The target was an acyl carrier protein from Streptomyces: MTDTTTALDAALVPDVIGKLVHCLAPAKRDITPTTRFISDLAYHSLAMAELGYIVEDLFELDALPYEQTMGLETVQDIVELIQKHLEAGEGTMPTAEQVQMALAPHGGDWPLAG

The starting design was an 89-residue minibinder: MRRLSIKRRLKRVERFLNVIIPYILDRFLEAGYDDEEFLEFVRAVLSGDPPPPPVDVTEEREILERYYRKYLELREMYDEVEEEEEEDE

This is the structural model for those sequences.
């Protein structure tokens, strides 16, 4: 029984982030942990800023340090940033509904994006 | 009470808008629009009747419009929760 009102398992951070990064990417490619925002996906400064906002809002993170957000090079970098904050008790995992609402404006879908 | 959650979300979008507005203005200027044309576009977005996007700044226009709309929605939700709390007292 899938419950869309319960926070997702933290093990799903890579999957949630992968969907977000793909949906926002100016150049669409398969997402791997080593995929680079700029050289592989053609992210520009505005796209990176939008990704940062969506991640902060979705995981309820406040005011991520500038060095942590502007130094992100690969998909794995942002995944590890989120996991580190969650392990420290900062922020919360979203529900499936919250992830779906974040992806929908950008053409993404959750949890049936199989 | 969900007022604190709405206030935090409102603060995030306000901070994001403050980061992107100078960037988007620069893109408008580079595309040949002046600051008066940018301000007229912003006013139209805030009134809920945005003009057709400028051709050379379509992505920037879409992002600006999306997040001003989100700001207005969160502001309205915040005001509604505040009014309900005042009536209960």
């Amino acid at each position: 029984m899938t419950d869309t009102t319960t926070a997702l398992d933290a093990a799903l951070v890579p999957d949630v982030i992968g969907k977000l990064v793909h949906c926002l990417a100016p150049a669409k490619r398969d997402i791997t942990p080593t995929t680079r925002f700029i050289s592989d996906l053609a992210y520009h400064s505005l796209a990176m800023a939008e990704l940062g906002y969506i991640v902060e809002d979705l995981f309820e993170l406040d005011a991520l340090p500038y060095e942590q957000t502007m130094g992100l090079e690969t998909v794995q970098d942002i995944v590890e940033l989120i996991q580190k904050h969650l392990e420290a008790g900062e922020g919360t995992m979203p529900t499936a509904e919250q992830v779906q609402m974040a992806l929908a404006p950008h053409g993404g879908d959750w949890p049936l994006a199989g | 009470m969900r007022r604190l959650s709405i206030k935090r979300r409102l603060k995030r979008v306000e901070r994001f808008l403050n980061v992107i507005i100078p960037y988007i203005l620069d893109r408008f200027l580079e595309a040949g629009y002046d600051d008066e044309e940018f301000l007229e576009f912003v006013r139209a977005v805030l009134s809920g009747d945005p003009p057709p996007p400028p051709v050379d700044v379509t992505e920037e226009r879409e992002i600006l419009e999306r997040y001003y709309r989100k700001y207005l929605e969160l502001r309205e939700m915040y005001d509604e929760v505040e009014e309900e709390e005042e009536e209960d007292e």

The site ran along a helical stretch of the target, from L46 past E50 and Y53 to E56 and D57, and into a loop bearing E60 and D62. The binder faced this largely acidic surface with helices 1 and 3. All structures and binding outcomes were computed, not measured. Each variant was compared with its parent, the best design up to that point.

## Variant 1: F16L

F16L left predicted affinity about the same, and the parent stayed. This helix 1 position rested against the target's A49, E50 and Y53. Leucine reached the same residues, suggesting that an aromatic ring was not essential.

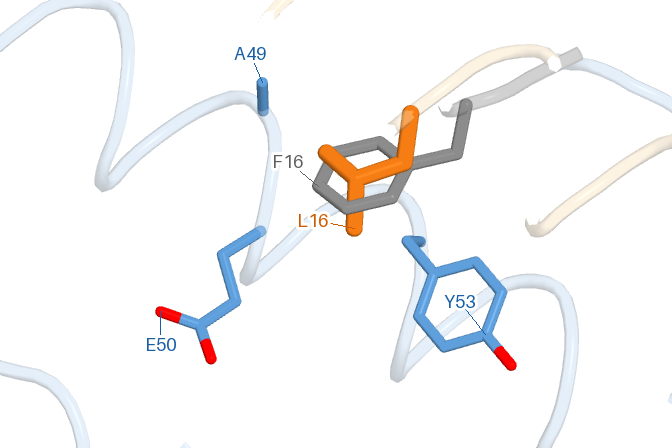
F16L beside target A49, E50 and Y53, with the old side chain gray, the new one orange and target residues blue. These views use one predicted model apiece and draw its polar contacts as dashes; some don't hold up in repeat predictions, and the text doesn't count them.

## Variant 2: R66Q

R66Q ranked level with the parent and was set aside. Arginine, in helix 3, had formed a salt bridge with target E50, whereas neutral glutamine only grazed target P105. That charge pair appeared dispensable.

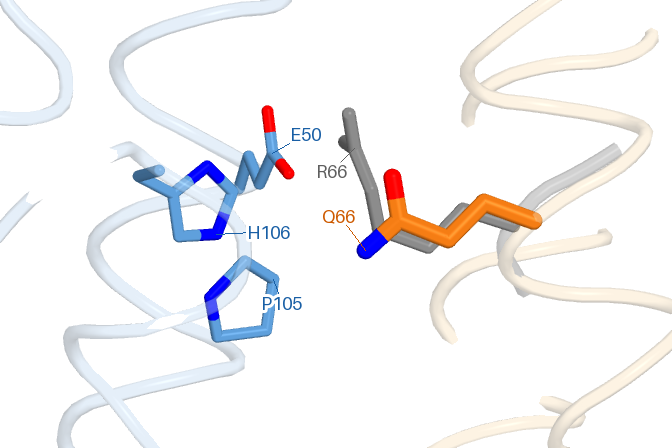
R66Q with target E50, P105 and H106.

## Variant 3: I63M

I63M was predicted to improve binding and became the parent. Isoleucine, in helix 3, had touched target L46, while the longer, flexible methionine also reached E50. Binder F16 picked up L46 too. This added packing may have outweighed losses elsewhere, including binder R12's salt bridge to target D62.

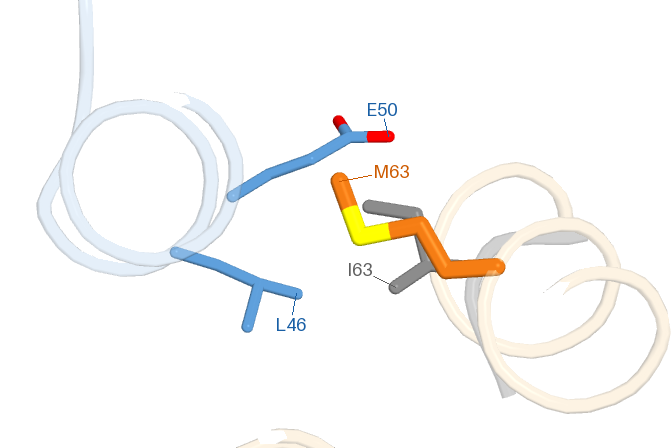
I63M with target L46 and E50.

## Variant 4: M63Y

With M63Y, predicted binding hardly moved, so methionine stayed. Tyrosine kept the packing against target L46 and E50, reached H44 and hydrogen-bonded to E50, while binder R8 lost a hydrogen bond to the backbone of target E60. Reaching both L46 and E50 seemed to be enough.

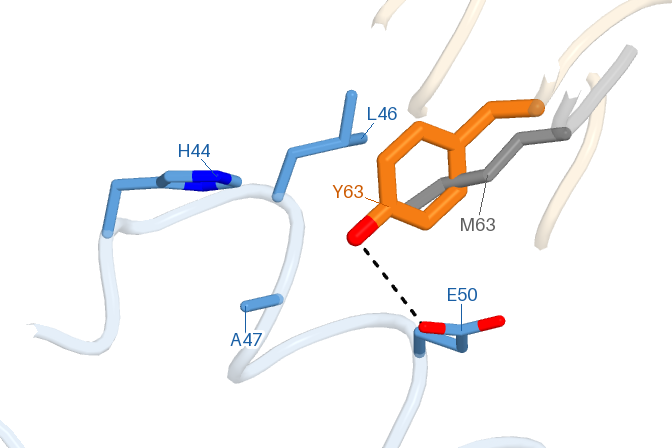
M63Y with target H44, L46, A47 and E50.

## Variant 5: E60R

E60R, in the binder's helix 3, was predicted to impair binding and was dropped. The glutamate had lain against target L46, but arginine found no stable partner, and binder F16 lost L46 as well. Loosened packing there may have been the cost, despite new contacts between helix 1 and the target's Y66 and D62.

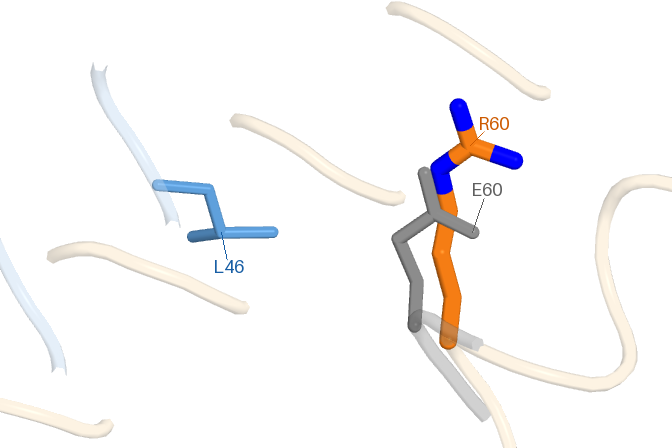
Binder substitution E60R near target L46.

## Variant 6: V13T

V13T made no appreciable difference to predicted affinity and was not kept. Threonine, about the size of valine, preserved this helix 1 position's packing against target Y53 and added a hydrogen bond to it. Binder K70 also engaged target Y53 and D57, but the new polar contacts brought no net gain.

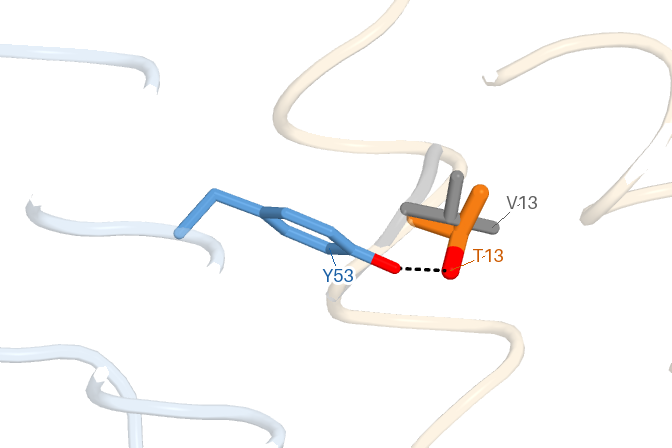
V13T beside target Y53.

## Variant 7: Y23F

The parent held its place against Y23F, which ranked about the same. Both rings, on helix 1, lay against target L46, so the tyrosine hydroxyl seemed to contribute little.

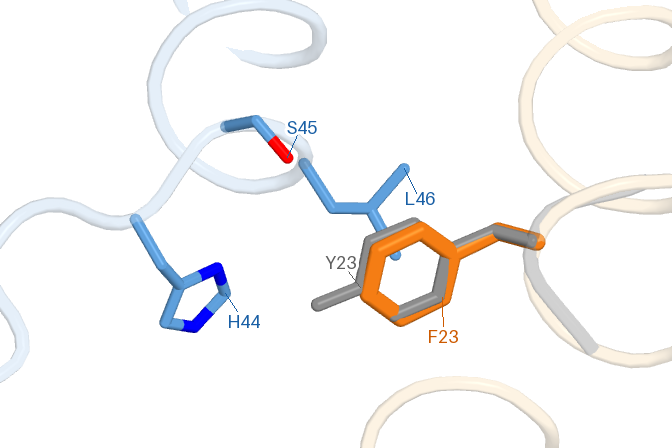
Y23F with target H44, S45 and L46.

## Variant 8: F38G

Predicted affinity was higher with F38G, which was carried forward. Neither residue at this helix 2 position made lasting contact with the target. Elsewhere, binder R12 and K70 formed salt bridges with target D62 and D57, respectively, and binder V19 met target Y66. Removing the ring may have let the helices settle differently, but any such effect was indirect.

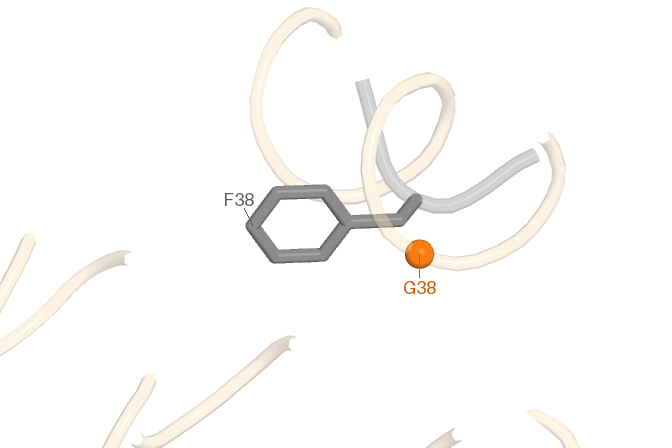
F38G, with no target residue close enough to be drawn.

## Variant 9: V13F

V13F was predicted to bind far worse and was discarded. Phenylalanine still touched target Y53, but binder V19 lost target Y66, and binder K70 lost its salt bridge to D57. Since threonine had been tolerated here, the likely problem was bulk, with the ring crowding a space suited to a small side chain.

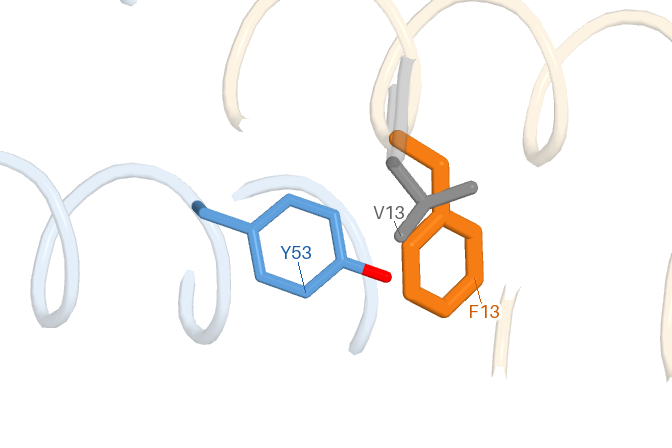
V13F beside target Y53.

## Variant 10: F16E

F16E ranked worse, and phenylalanine stayed. Glutamate still touched target A49 and Y53 and hydrogen-bonded to the E50 backbone, but gave up the packing against L46 and E50. Leucine had served here, so the position probably needed hydrophobic character, and a negative charge so near E50 was likely unfavorable.

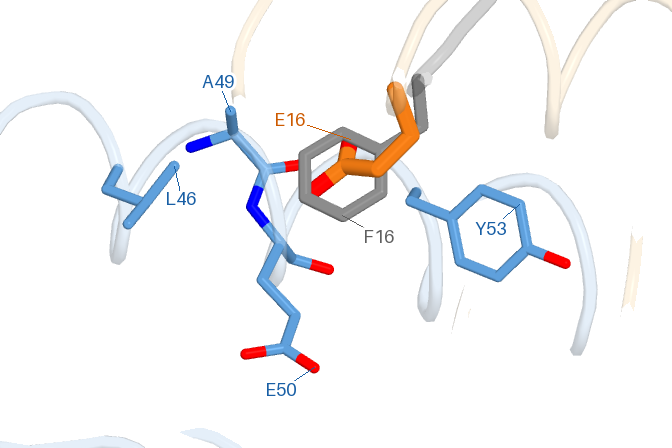
F16E with target L46, A49, E50 and Y53.

## Variant 11: K11R

Predicted binding was essentially unchanged by K11R, which was not adopted. The substitution preserved a positive charge on helix 1, and neither side chain engaged the target steadily. Binder R8 lost its salt bridge to target D62 at no evident cost.

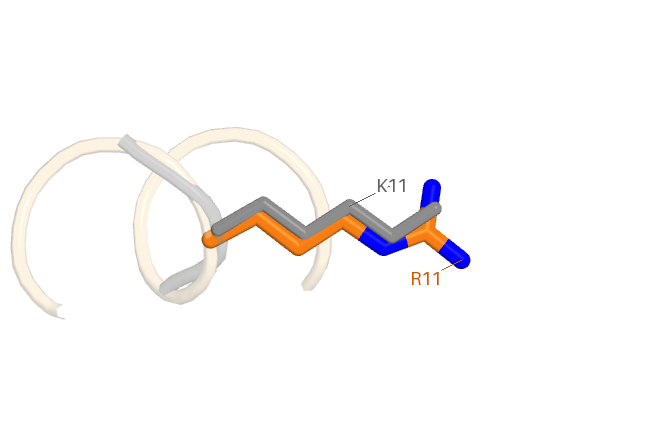
K11R, with no target residue close enough to be drawn.

## Variant 12: I20S

I20S was predicted to diminish binding, so the parent remained. Both side chains only brushed target L46, which explained little. Elsewhere, binder R9 and R12 lost salt bridges to target D57 and D62, respectively, and binder F16 lost Y53. Isoleucine may have helped position helix 1 in a way that small, polar serine could not.

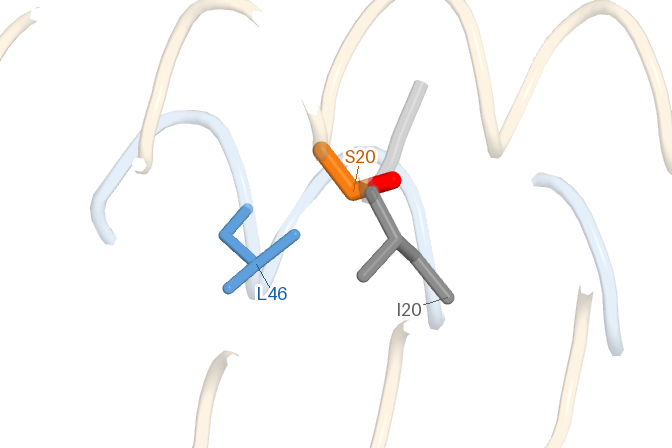
I20S near target L46.

## Variant 13: R8H

R8H ranked alongside the parent without replacing it. Arginine, in helix 1, had paired with target D62, while the shorter, mostly neutral histidine made no lasting contact. Again, this salt bridge looked optional.

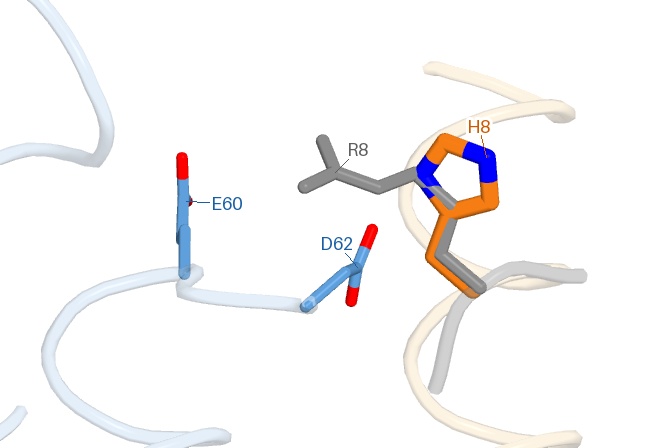
R8H with target E60 and D62.

## Variant 14: S5R/R9F

S5R/R9F was predicted to boost binding and became the parent. Near the start of helix 1, serine had made no stable contact, whereas R5 lay against target E60 and formed a salt bridge with it. F9 traded arginine's salt bridge to target D57 for packing against D57 and E60. Covering these side chains while supplying a nearby positive charge may have helped, though neither substitution was tested alone. The binder's salt bridges to D62 were lost.

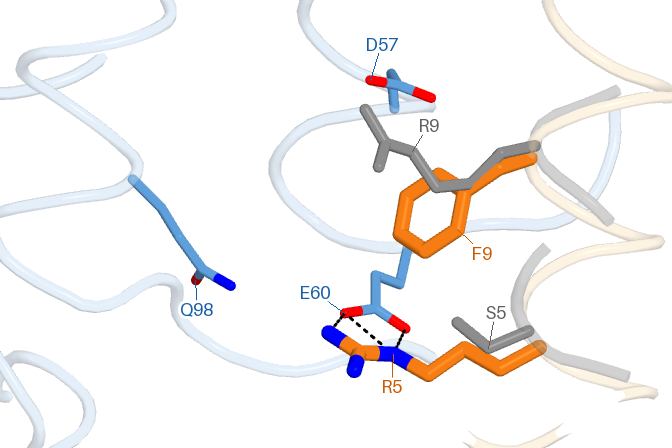
S5R/R9F with target D57, E60 and Q98.

## Variant 15: Y23W

Y23W neither raised nor lowered predicted affinity noticeably, and tyrosine stayed. The larger ring kept target L46 and also touched S45. With phenylalanine tolerated too, this position seemed indifferent to which of these rings it carried.

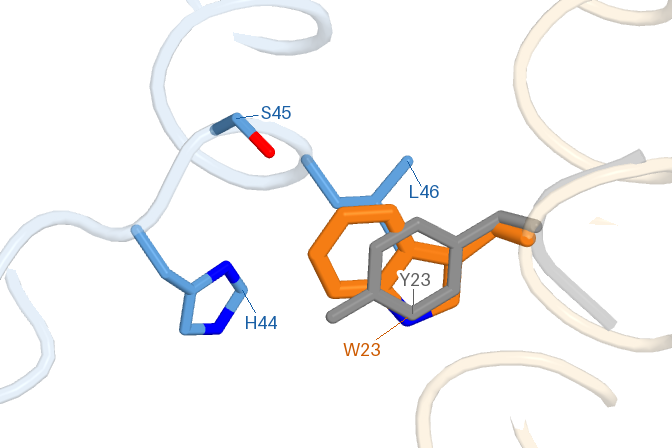
Y23W with target H44, S45 and L46.

## Variant 16: R12F

Predicted affinity was far lower with R12F, which was rejected. Arginine had stretched from helix 1 across target Y53, E56, D57 and E60, forming a salt bridge with D57 and a hydrogen bond to the L61 backbone. Phenylalanine could supply neither polar interaction, which probably explained the drop, although the variant could not be reliably placed on the target.

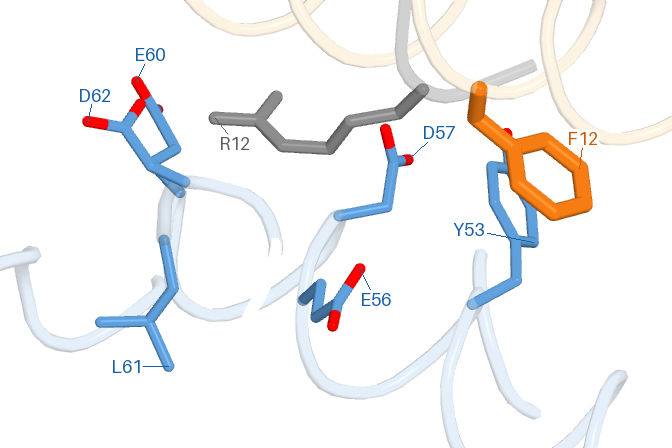
R12F laid onto the parent's pose, with target Y53, E56, D57, E60, L61 and D62.

## The design and the target's preferences

The best design came from variant 14 and carried S5R/R9F/F38G/I63M. It ranked far better than the start, with a confidently predicted interface.

Its sequence was: MRRLRIKRFLKRVERFLNVIIPYILDRFLEAGYDDEEGLEFVRAVLSGDPPPPPVDVTEEREMLERYYRKYLELREMYDEVEEEEEEDE

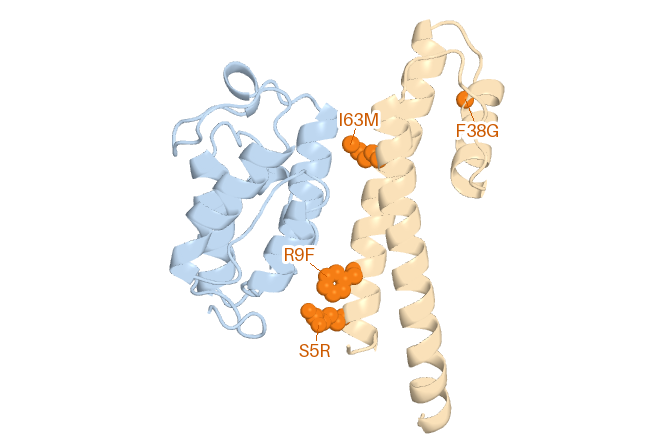
The final complex, with the target pale blue, the binder pale orange and side chains that differ from the start as orange spheres.

At the target's acidic end, the predictions favored arginine at binder position 12, reaching D57 and the L61 backbone, and the R5/F9 pair over D57 and E60. Around target L46, E50 and Y53, they favored a hydrophobic residue at binder position 16, a small one at 13, and methionine or tyrosine at 63. Any of the tested rings served at 23. Binder R15, Y67 and K70 added polar contacts with target E56, E50 and D57, respectively, but were never varied. Binder I20 and G38 seemed to help indirectly.

Salt bridges from binder positions 8 and 66 appeared optional, and extra hydrogen bonds alone earned little. The predictions argued against replacing R12 with a hydrophobic ring, adding bulk at 13, or placing an acid at 16, serine at 20 or arginine at the binder's position 60.